# Design review: a minibinder for P2 phage tail completion protein R (GpR)

Target, GpR: MSQLESLTAFITANLPPDAMQMFSSSMEDCELVRNAKALGNNQRRIGVLTYTARLSWDDFPYRKYSPGLIYALVLAWVDEFANELRDELKLADPTVDPEFDDEGSCILDVVVPLVDPLVLREVEKGPIPFKGKKWDIVNPEIWEASQLEFIVQRGDAS

Starting minibinder: GVAEVIRLAIELAERLIGASAEEVIRELRGFMEKHGVNTDPKLSRLRIVINNHIDWFQRGLDPKKVVEILIKRLKFELRKQ

Here is the predicted structure of the unmutated complex.
């Protein structure tokens, strides 16, 4: 499970369904960074993927729920569940960008710099030749998406 | 530039108020092709925004509400330029 998937699941699990209508998340500005570490169990990290996670609400009901609830949930996740690489690489704290209308709806963006390790497992006939051995990737699903979107479809919640 | 393409997207969306979900999707996809939104790296944020709203149309959310919200989101994005 990628860090974006973990953060998105945490937000989704801890907000009421009607606060999650027109929510999306995306992985932006992806960069590959060399960062090697032996991990045991025939595994090693060859690098990391750093990216900007963007959590977007296009219709947040700010008169029913505080945006502060979202801010607190994001910081709680960063403190308790974000991987250690985020701190090791000194990634910036989250930023927030709300815009309130006069009808009780808010456009809200929360931007969270995140990082996921690229982990290899040694496999006799693996597709990746590296350091005189053959390897395969662990958790290949993470690396197939340039944009990850988690849409909670609950119908119209009023 | 990017700002001009966003302004054109707003103008299109304003003409689509009241249109069916299928018409809105077709028009937005045509817009993205015409202006290179699918391929120009400078337009990646606009691409994400439009595709999110196309997905909401395809999931059956109220087309009028989704178009009105798209207009608000596009104006938000324009102010960031």
């Amino acid at each position: 499970m990628s860090q974006l998937e973990s953060l998105t699941a945490f937000i989704t699990a801890n907000l009421p369904p009607d606060a999650m209508q027109m929510f999306s998340s995306s992985m932006e500005d992806c960069e590959l960074v060399r960062n090697a570490k032996a991990l045991g169990n025939n595994q090693r990290r060859i690098g990391v993927l750093t990216y900007t996670a963007r959590l977007s609400w296009d219709d947040f009901p700010y008169r029913k729920y505080s945006p502060g609830l979202i801010y607190a949930l994001v910081l709680a996740w960063v403190d308790e569940f974000a991987n250690e690489l985020r701190d090791e690489l000194k990634l910036a704290d989250p930023t927030v960008d709300p815009e309130f209308d006069d009808e009780g709806s808010c456009i809200l963006d929360v931007v969270v710099p995140l990082v996921d390790p690229l982990v290899l497992r040694e496999v006799e006939k693996g597709p990746i030749p590296f350091k005189g051995k053959k390897w395969d990737i662990v958790n290949p699903e993470i690396w197939e998406a340039s944009q990850l979107e988690f849409i909670v479809q609950r119908g119209d919640a009023s | 530039g990017v700002a001009e393409v966003i302004r054109l997207a707003i103008e299109l969306a304003e003409r689509l108020i009241g249109a069916s979900a299928e018409e809105v999707i077709r028009e937005l996809r045509g817009f993205m092709e015409k202006h290179g939104v699918n391929t120009d790296p400078k337009l990646s944020r606009l691409r994400i925004v439009i595709n999110n709203h196309i997905d909401w149309f395809q999931r059956g959310l109220d087309p009028k509400k989704v178009v009105e919200i798209l207009i608000k989101r596009l104006k938000f994005e324009l102010r960031k330029q």

The site is a largely acidic surface of strands and loops. Binder helix 3 lies across target M22, S24, S26, E28 and D58, while helix 4 faces target D58, D59, D97, E99, D101, I107 and D109. All structures and outcomes here come from computation, so they are plausible predictions that have not been measured.

1. R45→D. Binder R45, on helix 3, forms salt bridges with target E28 and D109 while resting against target R54. Predicted affinity is lower than for the starting design. D45 pairs with R54 but puts a negative charge beside E28, probably a poor exchange for the original bridges.

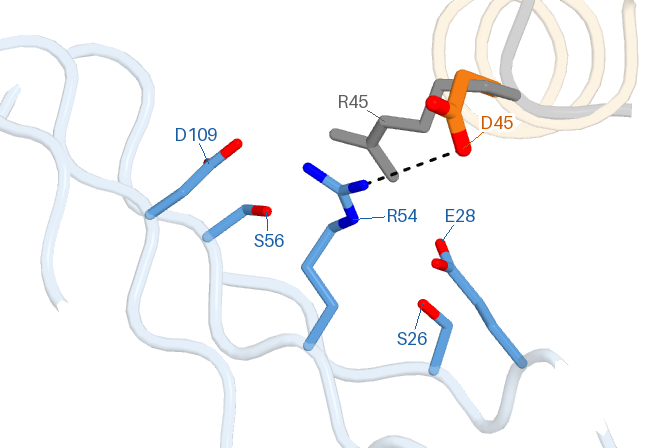
R45→D near target E28, R54 and D109, with the old side chain gray, the new one orange and target residues blue. In every panel, a dashed line is a polar contact in that particular model; the discussion ignores those that don't recur across predictions.

2. R45→E/R59→F/R73→E. Binder R45 pairs with target E28 and D109, binder R59 grazes target Q153, and binder R73, on helix 4, bridges target D58 and D109. The mutant is predicted to weaken binding greatly. It cannot be placed reliably on the target. Charge repulsion is a likely cause, though no single mutation can be blamed.

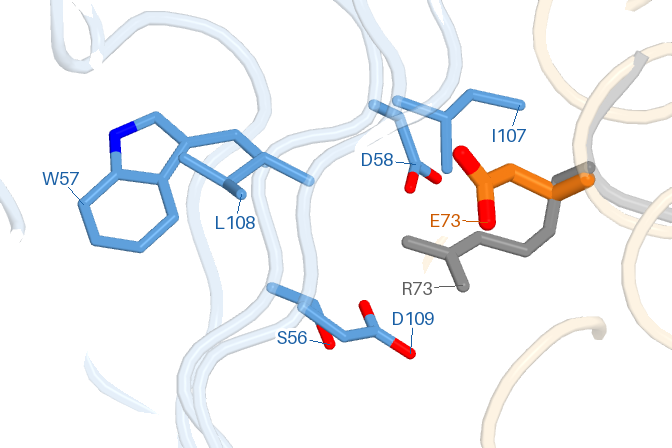
R73→E near target D58, I107 and D109, with the mutant overlaid on the earlier design's pose.

3. N52→T. Binder N52, on helix 3, hydrogen-bonds to target S24. The mutation is expected to help, and this mutant becomes the running best. T52 only brushes S24, while binder I48 gains contact with target E149. Helix 3 may settle differently, but the contacts offer no clear explanation.

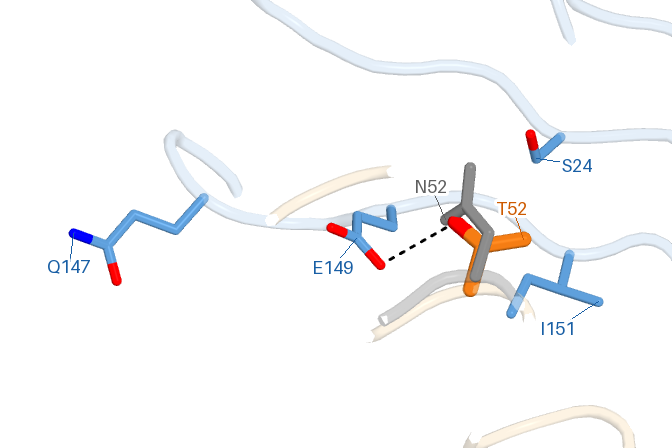
N52→T with target S24, Q147, E149 and I151.

4. I69→P. Binder I69, on helix 4, sits against target M22, D58 and D59. Predicted affinity is lower. Proline keeps only the M22 contact, and binder K65 loses its bridge to target D59. Lacking a backbone NH, proline probably disturbs the helix as well as covering less surface.

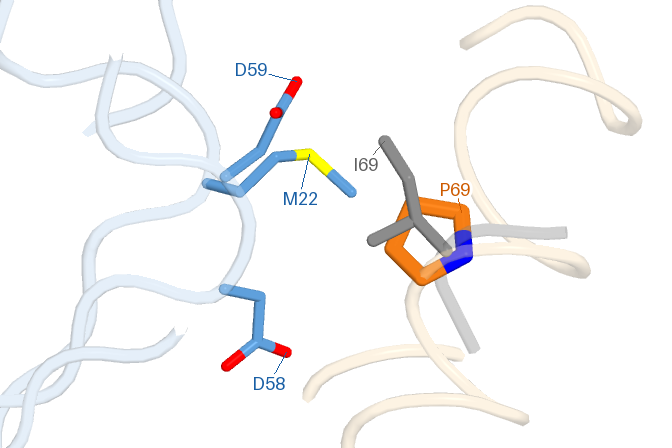
I69→P beside target M22, D58 and D59.

5. K72→H/R73→N/F76→M. On binder helix 4, K72 pairs with target D101, R73 pairs with target D58 and D109, and F76 covers target D97, E99 and I107. Together the mutations are expected to hurt badly. No dependable bound arrangement emerges, plausibly because positive charge is stripped from a helix that faces acids.

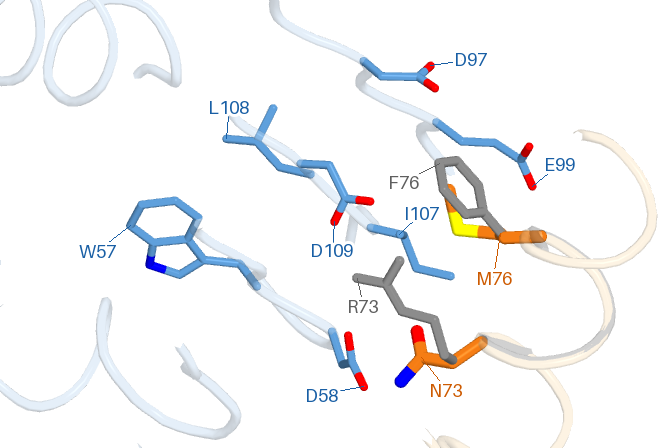
R73→N/F76→M near target D58, D97, E99 and D109, overlaid on the earlier design's pose.

6. K65→H/K72→H/R79→Y. These helix 4 residues form salt bridges with target D59, D101 and E99, respectively. Predicted affinity is much lower. Binder H65 skims target M22 and D59, H72 leans on target I107, and Y79 finds no lasting partner. The combined loss of the bridges is the likely cause, since histidine is mostly uncharged at neutral pH.

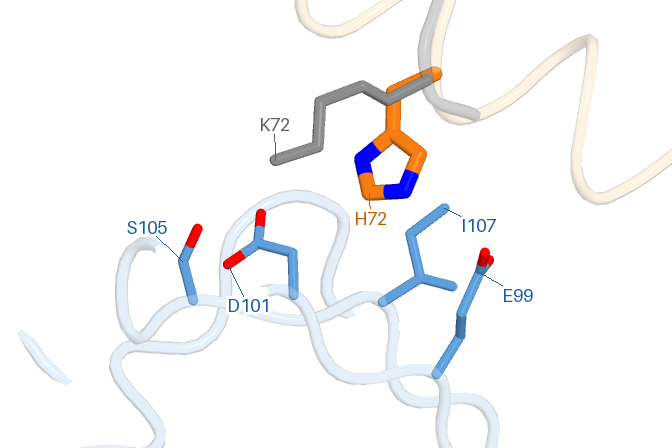
K72→H with target E99, D101, S105 and I107.

7. L61→Y. Binder L61, in the loop between helices 3 and 4, touches target M22. Predicted affinity is about the same, so leucine stays. Tyrosine keeps that contact and adds a hydrogen bond to target Q21, which may do little more than replace one to water.

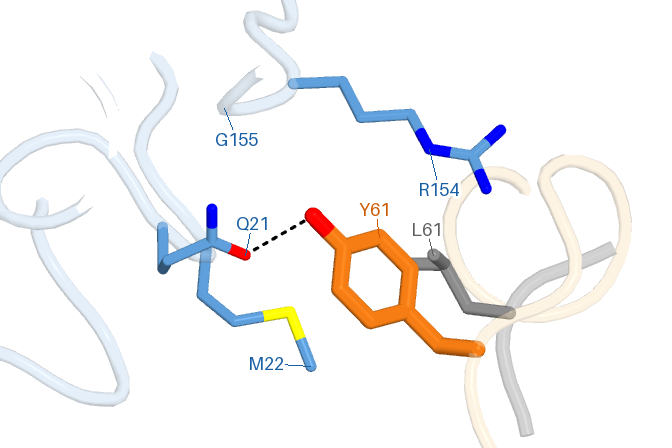
L61→Y beside target Q21, M22 and R154.

8. I48→R. Binder I48, on helix 3, lies against target S26, E28 and E149. The mutation is expected to make little difference and is not kept. Arginine forms a salt bridge with E28 but gives up the other packing, and the two effects may cancel.

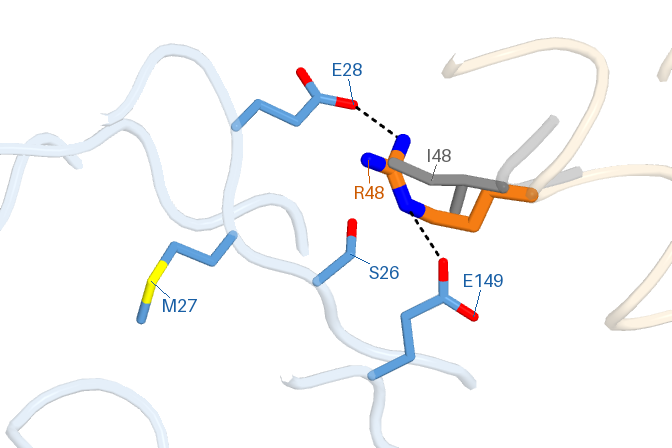
I48→R with target S26, E28 and E149.

9. R79→K. Binder R79, near the end of helix 4, pairs with target E99. Predicted binding is essentially unchanged, and arginine remains. Lysine makes the same bridge, suggesting that either positive side chain serves.

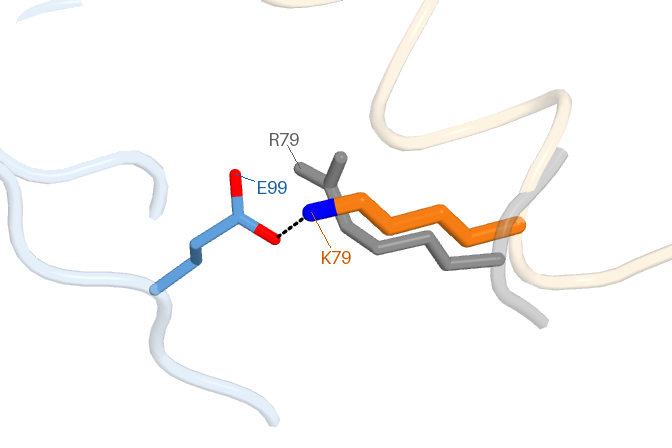
R79→K opposite target E99.

10. W56→M. Binder W56, on helix 3, rests on target M22 and D58. This mutation is predicted to weaken binding. Methionine reaches M22 but no longer D58, so the broad indole ring probably fills the space better than a slim, flexible chain.

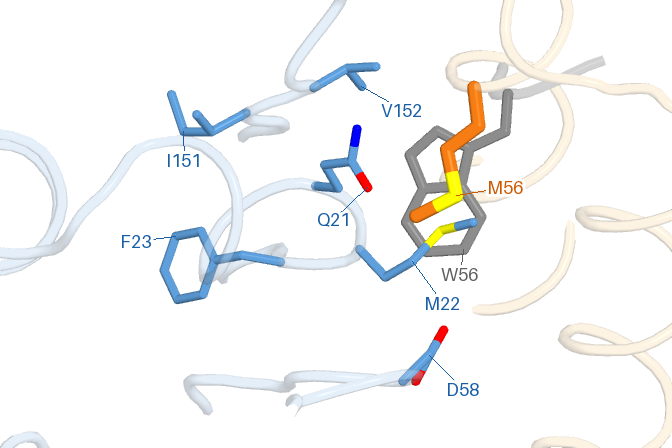
W56→M among target M22, D58 and I151.

11. F76→K. The ring of binder F76 lies over target D97, E99 and I107. Predicted affinity is higher, and K76 joins T52 in the running best. Lysine still lies along E99 and I107, but adds salt bridges to target D97 and D109 and hydrogen bonds to the backbone of D97 and I107. Its carbon chain apparently stands in for the ring, while its charged tip satisfies polar groups that phenylalanine cannot.

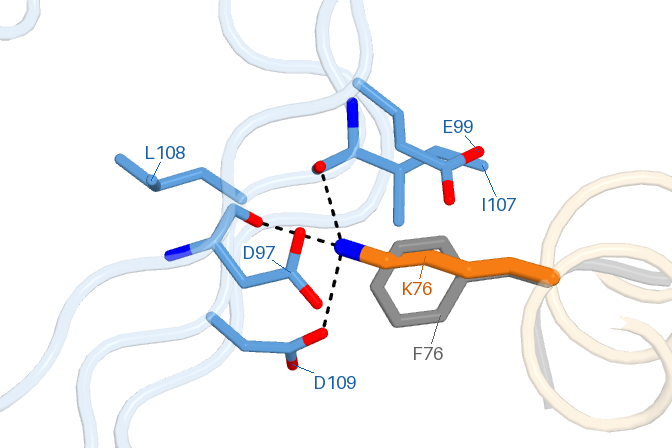
F76→K with target D97, E99, I107 and D109.

12. K64→E. Binder K64, on helix 4, has no persistent target contact. The charge reversal is expected neither to help nor to hurt, and is dropped. A backbone hydrogen bond appears between binder R59 and target R154, but E64 itself stays clear of the target, which probably explains the tolerance.

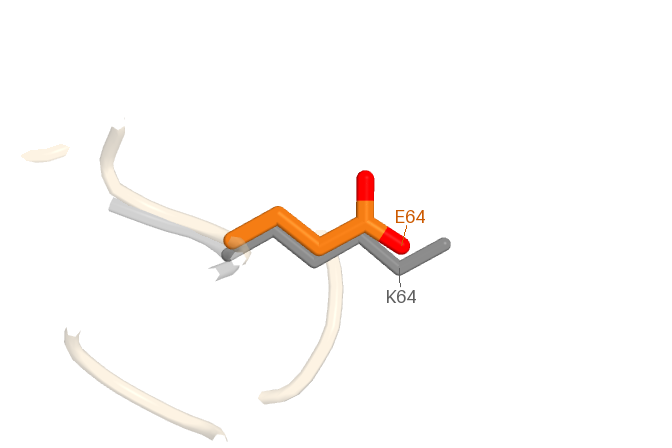
K64→E, with no target residue near enough to show.

13. I48→Q/K76→L/R79→I. Binder I48 touches target S26 and E28, K76 bonds to target D97, I107 and D109, and R79 pairs with target E99. Predicted affinity is far lower. Q48 makes only glancing contact, L76 keeps packing but no polar bonds, and I79 disengages. Lost charge pairing probably contributes, although the mutations' shares cannot be separated.

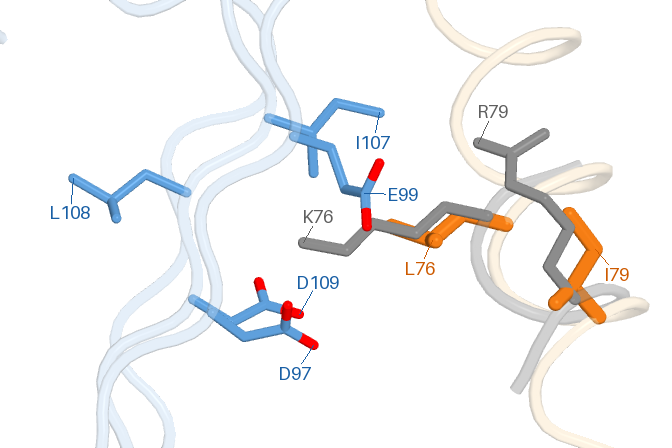
K76→L/R79→I near target D97, E99, I107 and D109.

14. I69→R. Binder I69 covers target M22, D58 and D59. Predicted affinity hardly moves, so isoleucine is retained. Arginine bridges target D59 and D101 and hydrogen-bonds to target S105 and the D58 backbone, while binder L61 leaves target M22. The cost of ordering and desolvating a long side chain may offset the new bonds.

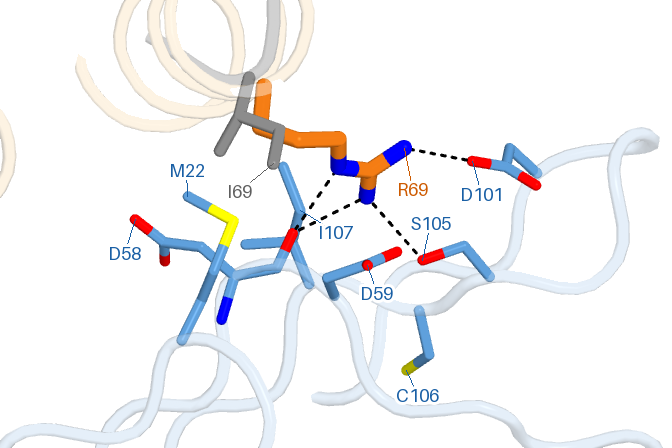
I69→R among target M22, D58, D59, D101 and S105.

15. K76→A. Binder K76 bridges target D97 and D109, bonds to the target backbone and lies along target E99 and I107. The mutation is predicted to weaken binding sharply. Alanine touches only I107, and a new bridge from binder K80 to D109 does not appear to compensate. The position seems to need lysine's reach and charge.

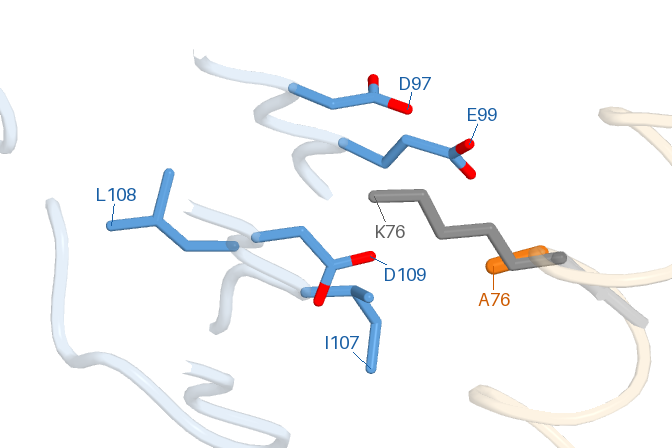
K76→A with target D97, E99, I107 and D109.

16. R73→H. Binder R73 lies against target D58 and pairs with both it and target D109. This mutation is expected to hurt severely. Histidine manages only a hydrogen bond to D58, and binder K80 again takes up D109. A short, mostly neutral ring probably cannot span the two acids as arginine does.

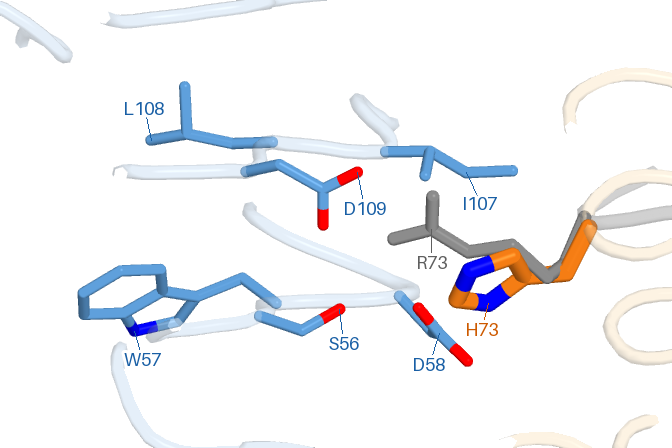
R73→H near target D58, I107 and D109.

17. H53→Y/R59→K/G60→L. Binder H53, on helix 3, hydrogen-bonds to target D58, while binder R59 and the loop residue G60 make no lasting contact. The mutant is predicted to strengthen binding and becomes the running best. Y53 keeps the hydrogen bond and also presses against target M22 and D58. K59 makes a backbone hydrogen bond with target Q153, and L60 grazes target I151 and Q153. Binder T52 now bonds to target Q147, and binder W56 reaches target I151. Helix 3 seems to seat more fully, but no one mutation can take the credit.

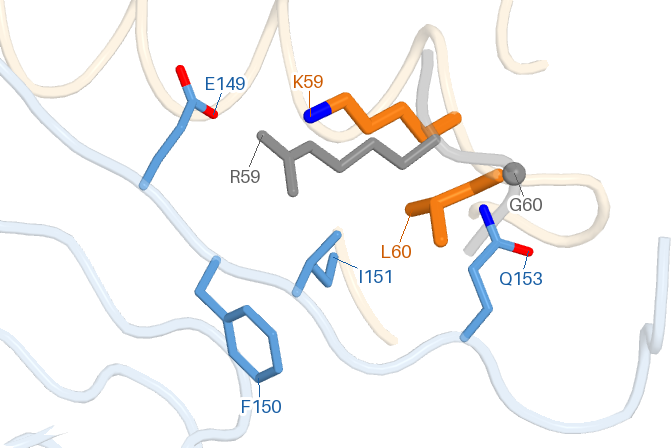
R59→K/G60→L beside target E149, I151 and Q153.

The best design overall carries N52→T/H53→Y/R59→K/G60→L/F76→K. Its interface is confidently modelled, and its predicted affinity is far higher than that of the start.

Final minibinder: GVAEVIRLAIELAERLIGASAEEVIRELRGFMEKHGVNTDPKLSRLRIVINTYIDWFQKLLDPKKVVEILIKRLKKELRKQ

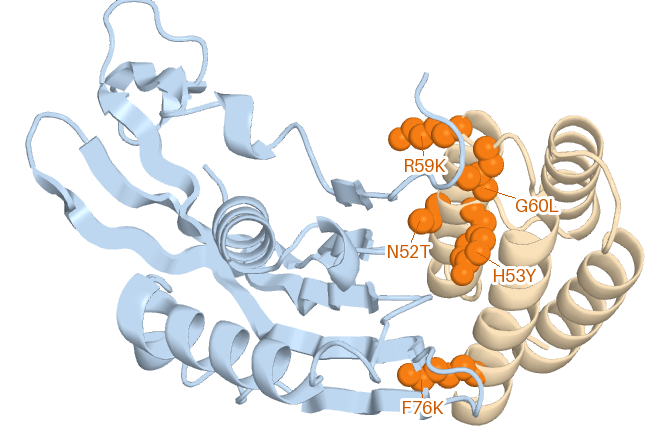
The final complex, with the target pale blue, the binder pale orange and side chains that differ from the start as orange spheres.

The predictions favor long, positive side chains along binder helix 4. The clearest cases are R73, between target D58 and D109, and K76, which reaches target D97, D109 and the nearby backbone. Binder K65, K72 and R79 appear to matter as a group, with lysine serving equally well at 79. Position 69 accepts isoleucine or arginine.

On helix 3, the predictions favor arginine at 45 facing target E28, threonine over asparagine at 52, and a large aromatic at 56 over target M22. Binder Y53 covers the same patch, though it is supported only in combination with K59 and L60. They disfavor acids facing the target's acids, short or neutral replacements at 73 and 76, and proline at 69. Extra polar bonds from positions 48, 61 or 69 bring no predicted gain on their own.